The target is a cupin domain-containing protein of the (S)-ureidoglycine aminohydrolase type, from Gammaproteobacteria.

Target sequence: MNIEKLIDVNQQNAEKEVYLPDQEKIASGNPEQGIWNVFSSKDEKFNAGIWDSQAGKWQVSYSEDEYCVILEGGSIIHDKDGNTKTVKAGDHFMVPAGFSGDWEVPNYCKKSM

Starting nanobody, numbered sequentially like the target: QVQLQESGGGLVQPGGSLRLSCAASGFTIYRYRMSWVRQAPGEGREWVSRITSLGGKTFYADSVKGRFTIARDNVKNTLYLLMDSLKSDDTAVYYCARADFEMGLLLKYKYWGQGTQVTVSS

The predicted pose of the binder on its target:
Amino acid sequence: MNIEKLIDVNQQNAEKEVYLPDQEKIASGNPEQGIWNVFSSKDEKFNAGIWDSQAGKWQVSYSEDEYCVILEGGSIIHDKDGNTKTVKAGDHFMVPAGFSGDWEVPNYCKKSM
Amino acid sequence: QVQLQESGGGLVQPGGSLRLSCAASGFTIYRYRMSWVRQAPGEGREWVSRITSLGGKTFYADSVKGRFTIARDNVKNTLYLLMDSLKSDDTAVYYCARADFEMGLLLKYKYWGQGTQVTVSS
């Protein structure tokens, strides 16, 4: 396999998709999201790319593990018991499968995953 | 409950055209990313086309670009795949699927139809 088959994970290597969570799942704001899916394995079980979101708060539920690197801005992640985790540019963390709660973007957030 | 029902498949000669339909119920297709995915006998699933929520931007696999068109009708709550210039390699079961964003980046297709067979042969 040639080195030219290596894929940089950046926004230039995917076309942007725009997404808004279901209105019923939005607690506040208008969290319009951008998704750049740069790489998917043939079985689609591994995916890599860039995500961003405008300000808002919405419900999330994870059925798979997600590795996150915050590139810009930040987020506040809420569990079902009211506990929170605040993340900002430079942070990286795992969201394990089975997590559910709310994801809040106070201003803007961009992450790699 | 979320349901997807594909129709419009059939037998067609090479160079022919078909329009596939996917009737959705239990949700509003305008609000979700929707995809067509196909599976040929003995092969894994191959993504064909996607339309984004809200703005309706469209994306195509290289193998179908220029020949296939994805569209939706928000009044009928129905997704379409217009297939032109069909080739034998397009023979497959075609599924429509709804993407959920519970994992942010991922095109997680939790809801699938039963599929419609497209056969392209002389």

All complexes here are modelled, and all binding outcomes are predicted from them rather than measured.

The first candidate puts alanine in place of the binder's Ser53, in CDR2. The serine has no assignable contacts, because the starting nanobody has no reliable placement on the target. The variant is predicted to keep the affinity of the parent sequence. Removing the hydroxyl leaves the placement uncertain, and the start remains the parent.

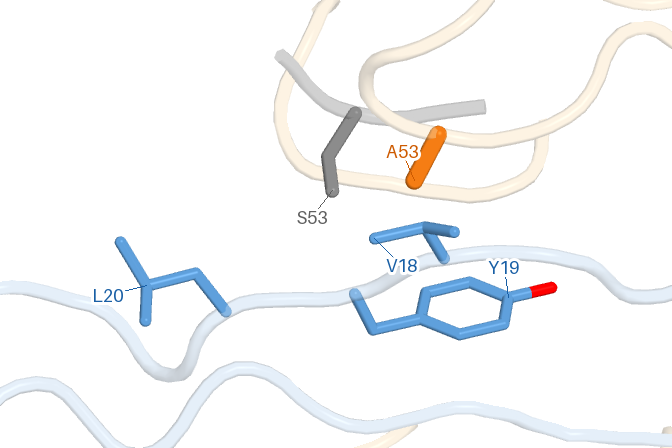
Alanine in place of Ser53 near target Val18, Tyr19 and Leu20, with the old side chain gray, the new one orange and target residues blue. In every panel, a dashed line is a polar contact in that particular model; a bond that most other predictions lack is treated as absent in the text.

Next come aspartate in place of Tyr32 in CDR1 and isoleucine in place of Leu107 in CDR3, neither with known partners. The pair is predicted to be affinity-reducing and is dropped. With the complex still unresolved, the loss cannot be traced to either change.

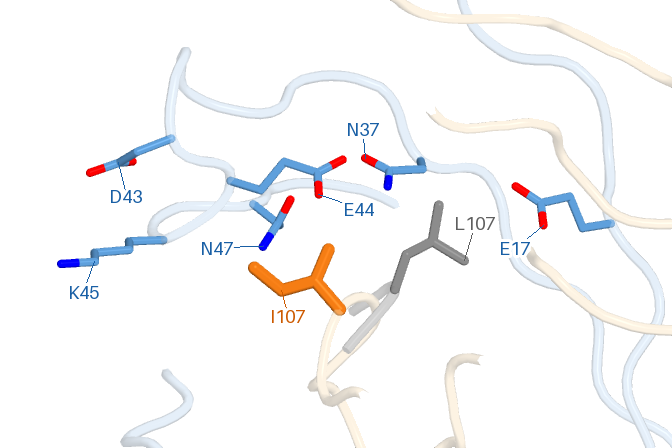
Isoleucine in place of Leu107, with target Glu17, Asn37 and Glu44.

With valine in place of Thr52 and tryptophan in place of Ser53, the modelled binder appears to match the parent sequence. The added hydrophobic bulk in CDR2 yields no dependable binding mode, and neither change is kept.

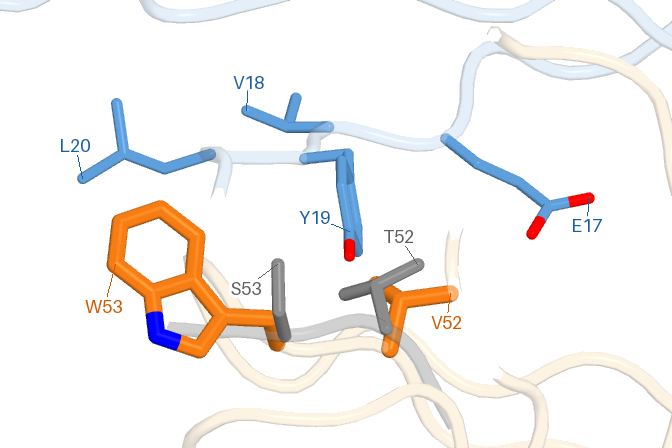
Valine in place of Thr52 and tryptophan in place of Ser53, with target Glu17 through Leu20.

Valine in place of Leu105, a shorter side chain in CDR3, is likely a wash. Its surroundings are uncertain before and after, and leucine stays.

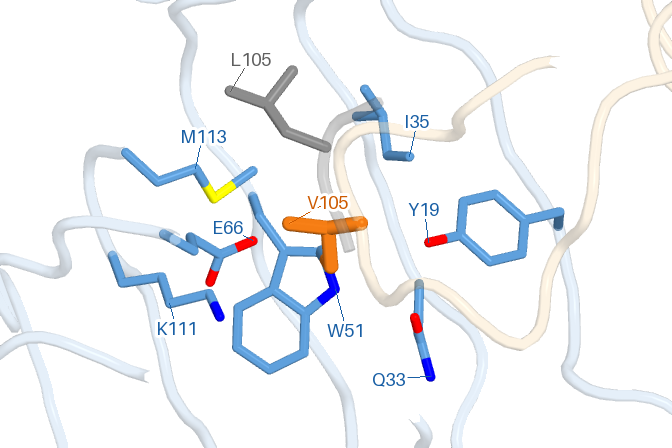
Valine in place of Leu105, with target Tyr19, Ile35, Trp51 and Met113.

The variant with lysine in place of Phe101 trades a CDR3 ring for a positive charge. It is expected to retain the parent's affinity, again without a trustworthy placement, and is set aside.

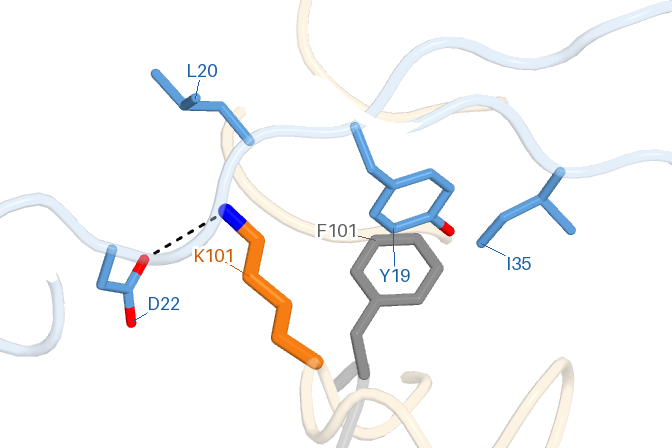
Lysine in place of Phe101, with target Tyr19, Leu20, Asp22 and Ile35.

Glutamate in place of Thr52 brings a negative charge into CDR2. The prediction is affinity-neutral. No partner can be assigned to the carboxylate, and threonine is retained.

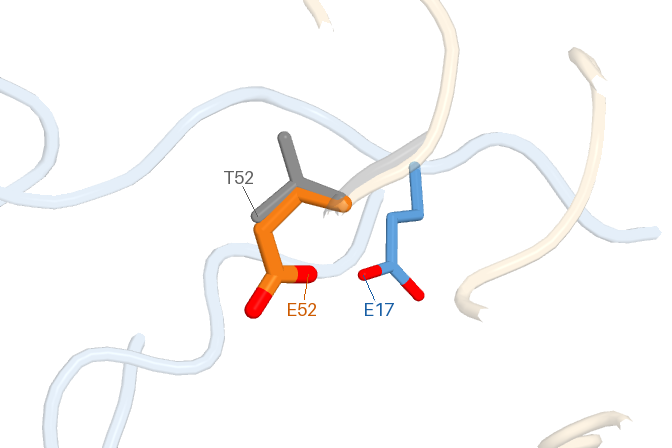
Glutamate in place of Thr52 near target Glu17, with the old binder laid onto the new pose.

With arginines in place of both Leu106 and Lys108 in CDR3, the binder appears level with the parent sequence in the model. The extra positive charge does not settle its orientation, and the pair goes no further.

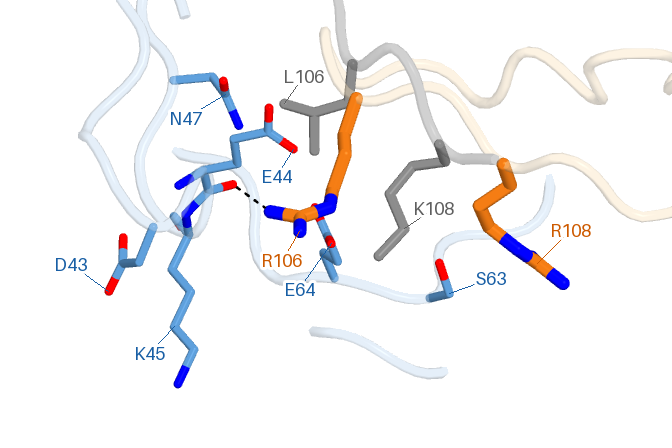
Arginines in place of Leu106 and Lys108, with target Asp43, Glu44 and Glu64.

Tyrosine in place of Lys57, in CDR2, probably makes little difference. The complex is too uncertain to show what either side chain does, and lysine stays.

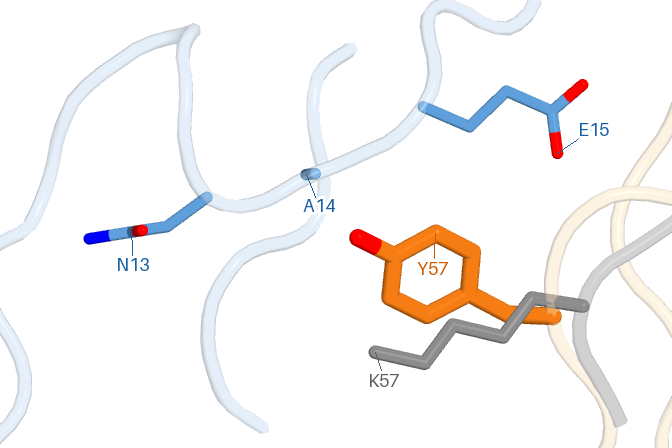
Tyrosine in place of Lys57 near target Asn13, Ala14 and Glu15, with the old binder overlaid on the new pose.

Glycine in place of Leu105 and alanine in place of Leu107 strip hydrophobic bulk from CDR3. This variant is predicted to hold the same affinity. Since neither it nor the parent docks convincingly, that says little about the leucines in a formed interface. Both are retained.

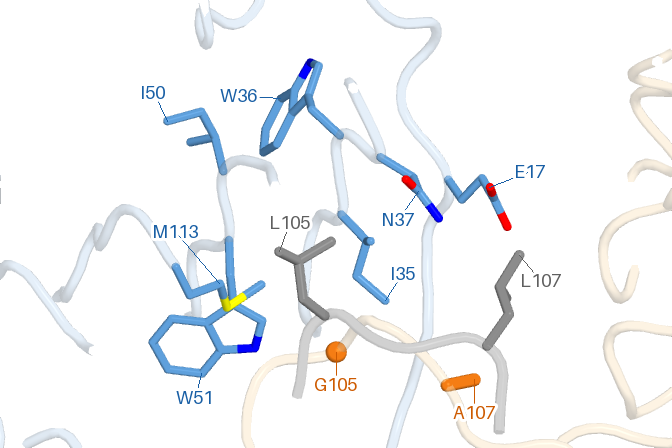
Glycine in place of Leu105 and alanine in place of Leu107, with target Ile35, Asn37, Trp51 and Met113.

Glutamine in place of Glu102 removes a CDR3 charge while preserving size. It is computed to be affinity-neutral, with the placement still in doubt, so the starting sequence remains the parent.

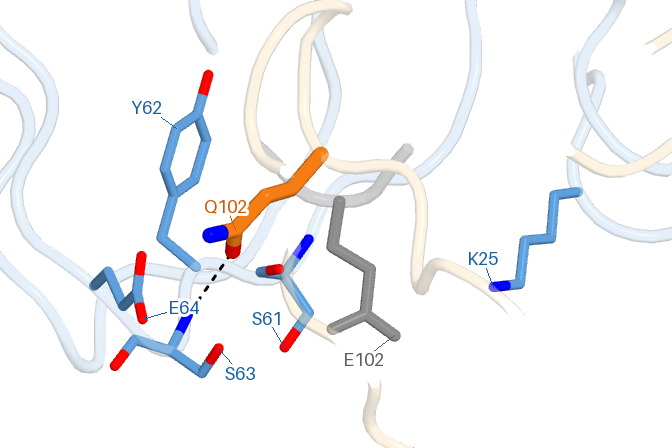
Glutamine in place of Glu102, with target Lys25 and Ser61 through Glu64.

The next candidate combines alanine in place of Ser53 with glutamate in place of Gly55, two CDR2 positions without established contacts. With both in place, the binder is predicted to outbind the parent sequence. It now takes a defined position, with Glu55 resting against target Val18 and Ala53 grazing target Val18 and Tyr19. Alanine alone is neutral, which points to the glutamate, although it may need the alanine beside it. Its contact suggests a role for packing that glycine cannot supply. Both changes enter the parent sequence.

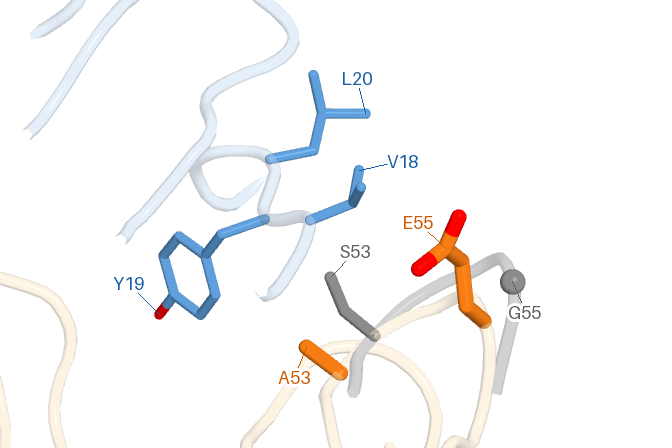
Alanine in place of Ser53 and glutamate in place of Gly55, with target Val18, Tyr19 and Leu20.

Tyrosine in place of Phe59 adds a hydroxyl to a CDR2 ring that lies against target Glu15. It is likely an improvement. The ring keeps its contact and gains a hydrogen bond to that glutamate, while binder Leu107 comes to rest on target Tyr19. Offering a donor to an acidic neighbour without giving up packing plausibly explains the gain. Tyr59 is carried forward.

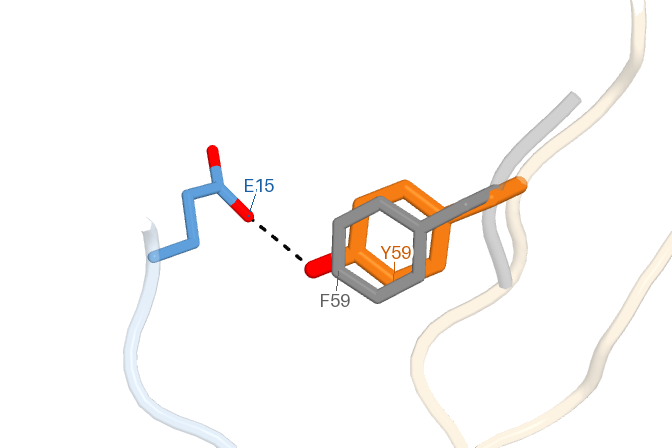
Tyrosine in place of Phe59, with target Glu15.

Lysine in place of Tyr32 alters a CDR1 residue that hydrogen-bonds to target Asp22. The variant is expected to keep the affinity of the parent sequence. Lysine forms a salt bridge with the same aspartate. Elsewhere, binder Phe101 picks up target Ile35, binder Leu105 leaves target Ile35 and Gly49, and binder Leu106 leaves target Glu44. One polar interaction seems to substitute for another, and Tyr32 stays.

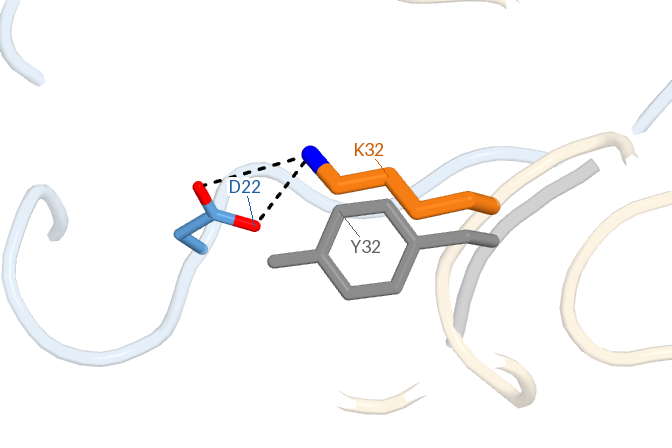
Lysine in place of Tyr32, with target Asp22.

Valine in place of Met103 changes a CDR3 residue nestled among target Trp51, Trp58, Val60, Tyr62 and Trp103. The prediction is affinity-reducing. Valine keeps most of these neighbours but exchanges packing on Tyr62 for a backbone hydrogen bond. Binder Arg31 gains a salt bridge to target Asp22 and binder Lys108 meets target Glu64, while binder Leu106 loses target Glu44. The short, branched side chain may fit the pocket less well, with no polar group to compensate. The change is dropped.

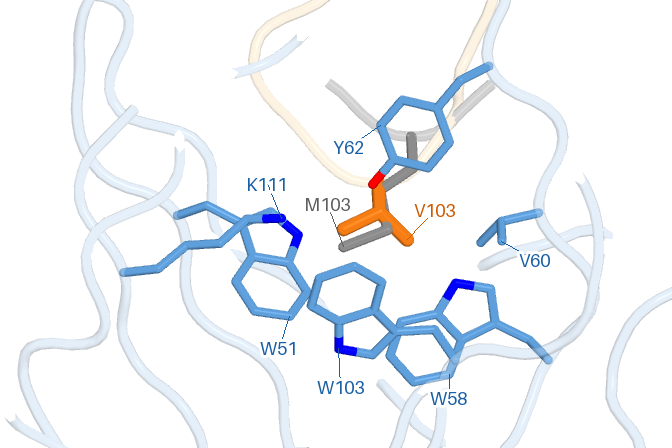
Valine in place of Met103, with target Trp51, Trp58, Val60, Tyr62 and Trp103.

Another candidate puts asparagine in place of Met103, in that same aromatic pocket. In the model, the binder appears to outbind the parent sequence by a wide margin. Asparagine sits against target Trp51 and Trp58, hydrogen-bonds to Trp58 and Tyr62, and makes a backbone hydrogen bond to target Lys111. The nanobody also shifts. Its Phe101 gains target Glu17 and Ile35, its Glu102 gains target Val60 but loses a hydrogen bond to Ser63, and its Leu105 leaves target Ile35 and Ala48. The pocket probably rewards a compact amide that satisfies its polar groups, though the shift may contribute too. Asn103 joins the parent sequence.

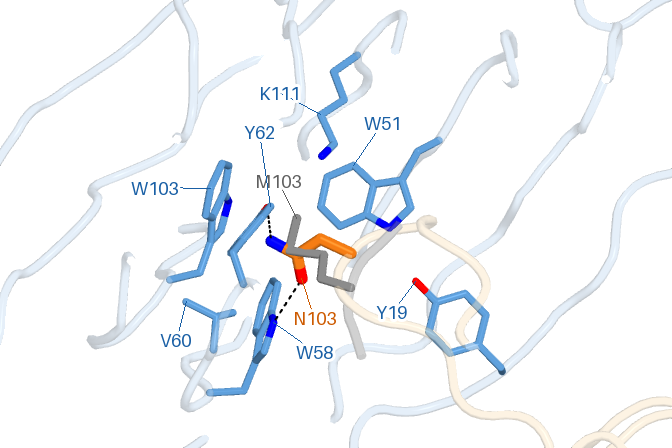
Asparagine in place of Met103, with target Trp51, Trp58, Tyr62 and Lys111.

Tyrosine in place of Phe101 extends a CDR3 ring that contacts target Glu17, Tyr19 and Ile35. It is likely a major setback. Tyrosine stays against Tyr19 and hydrogen-bonds to Glu17, but packing with Glu17 and Ile35 disappears, and binder Glu102 loses target Val60. Accommodating the hydroxyl may pull the ring from a close fit, at a cost the new bond cannot repay. Phenylalanine stays.

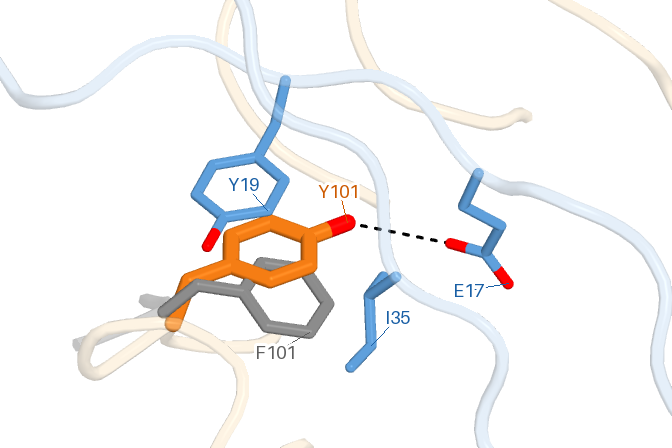
Tyrosine in place of Phe101, with target Glu17, Tyr19 and Ile35.

Glutamine in place of Arg31 shortens and neutralizes a CDR1 side chain that lies along target Leu20 and Gln23 and hydrogen-bonds to the backbone of Pro21. The variant is predicted to lose affinity. Glutamine only brushes Gln23, which suggests that arginine's reach matters. Binder Lys108 gains packing with target Glu44, and binder Asp100 is no longer close to the like charge of target Asp22, but these apparently do not offset the loss. Arginine is retained.

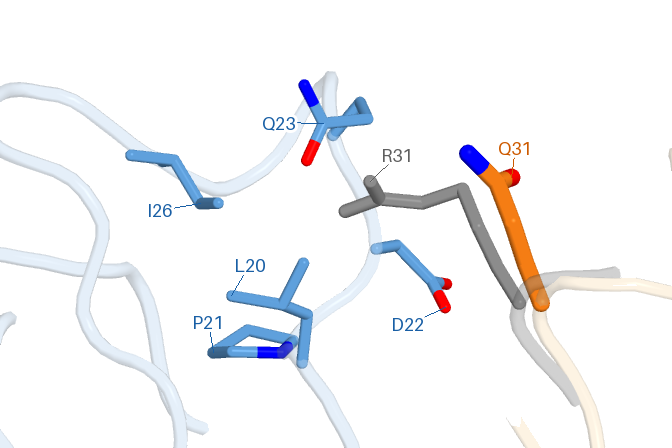
Glutamine in place of Arg31, with target Leu20, Pro21, Asp22 and Gln23.

The best-ranked candidate carries Ala53, Glu55, Tyr59 and Asn103. Its interface is modelled with confidence, and it is predicted to bind far better than the start.

Its sequence: QVQLQESGGGLVQPGGSLRLSCAASGFTIYRYRMSWVRQAPGEGREWVSRITALEGKTYYADSVKGRFTIARDNVKNTLYLLMDSLKSDDTAVYYCARADFENGLLLKYKYWGQGTQVTVSS

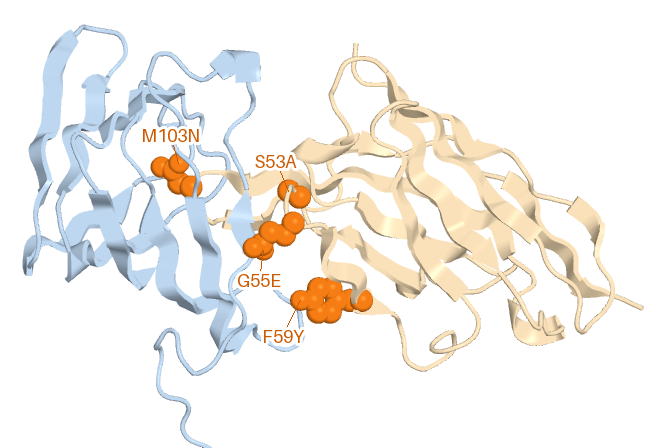
The whole final complex, with the target pale blue, the binder pale orange and side chains that differ from the start as orange spheres.

The predictions favor, above all, a compact hydrogen-bonding side chain at binder position 103, facing target Trp51, Trp58 and Tyr62. Despite the aromatic lining, asparagine ranks well above methionine, and valine below it. Nearby, they favor phenylalanine at 101 against target Glu17, Tyr19 and Ile35.

Along the target stretch from Glu15 to Gln23, they favor a ring with a hydrogen-bond donor at binder position 59, the Ala53 and Glu55 pair beside target Val18 and Tyr19, and a long arginine at 31 reaching the backbone of target Pro21. Binder position 32 accepts either tyrosine or lysine as a partner for target Asp22.

The changes they disfavor are tyrosine at 101, valine at 103, glutamine at 31, and aspartate at 32 combined with isoleucine at 107. Neutral results from candidates without a reliable placement are weak evidence that a position is free to vary once the interface forms.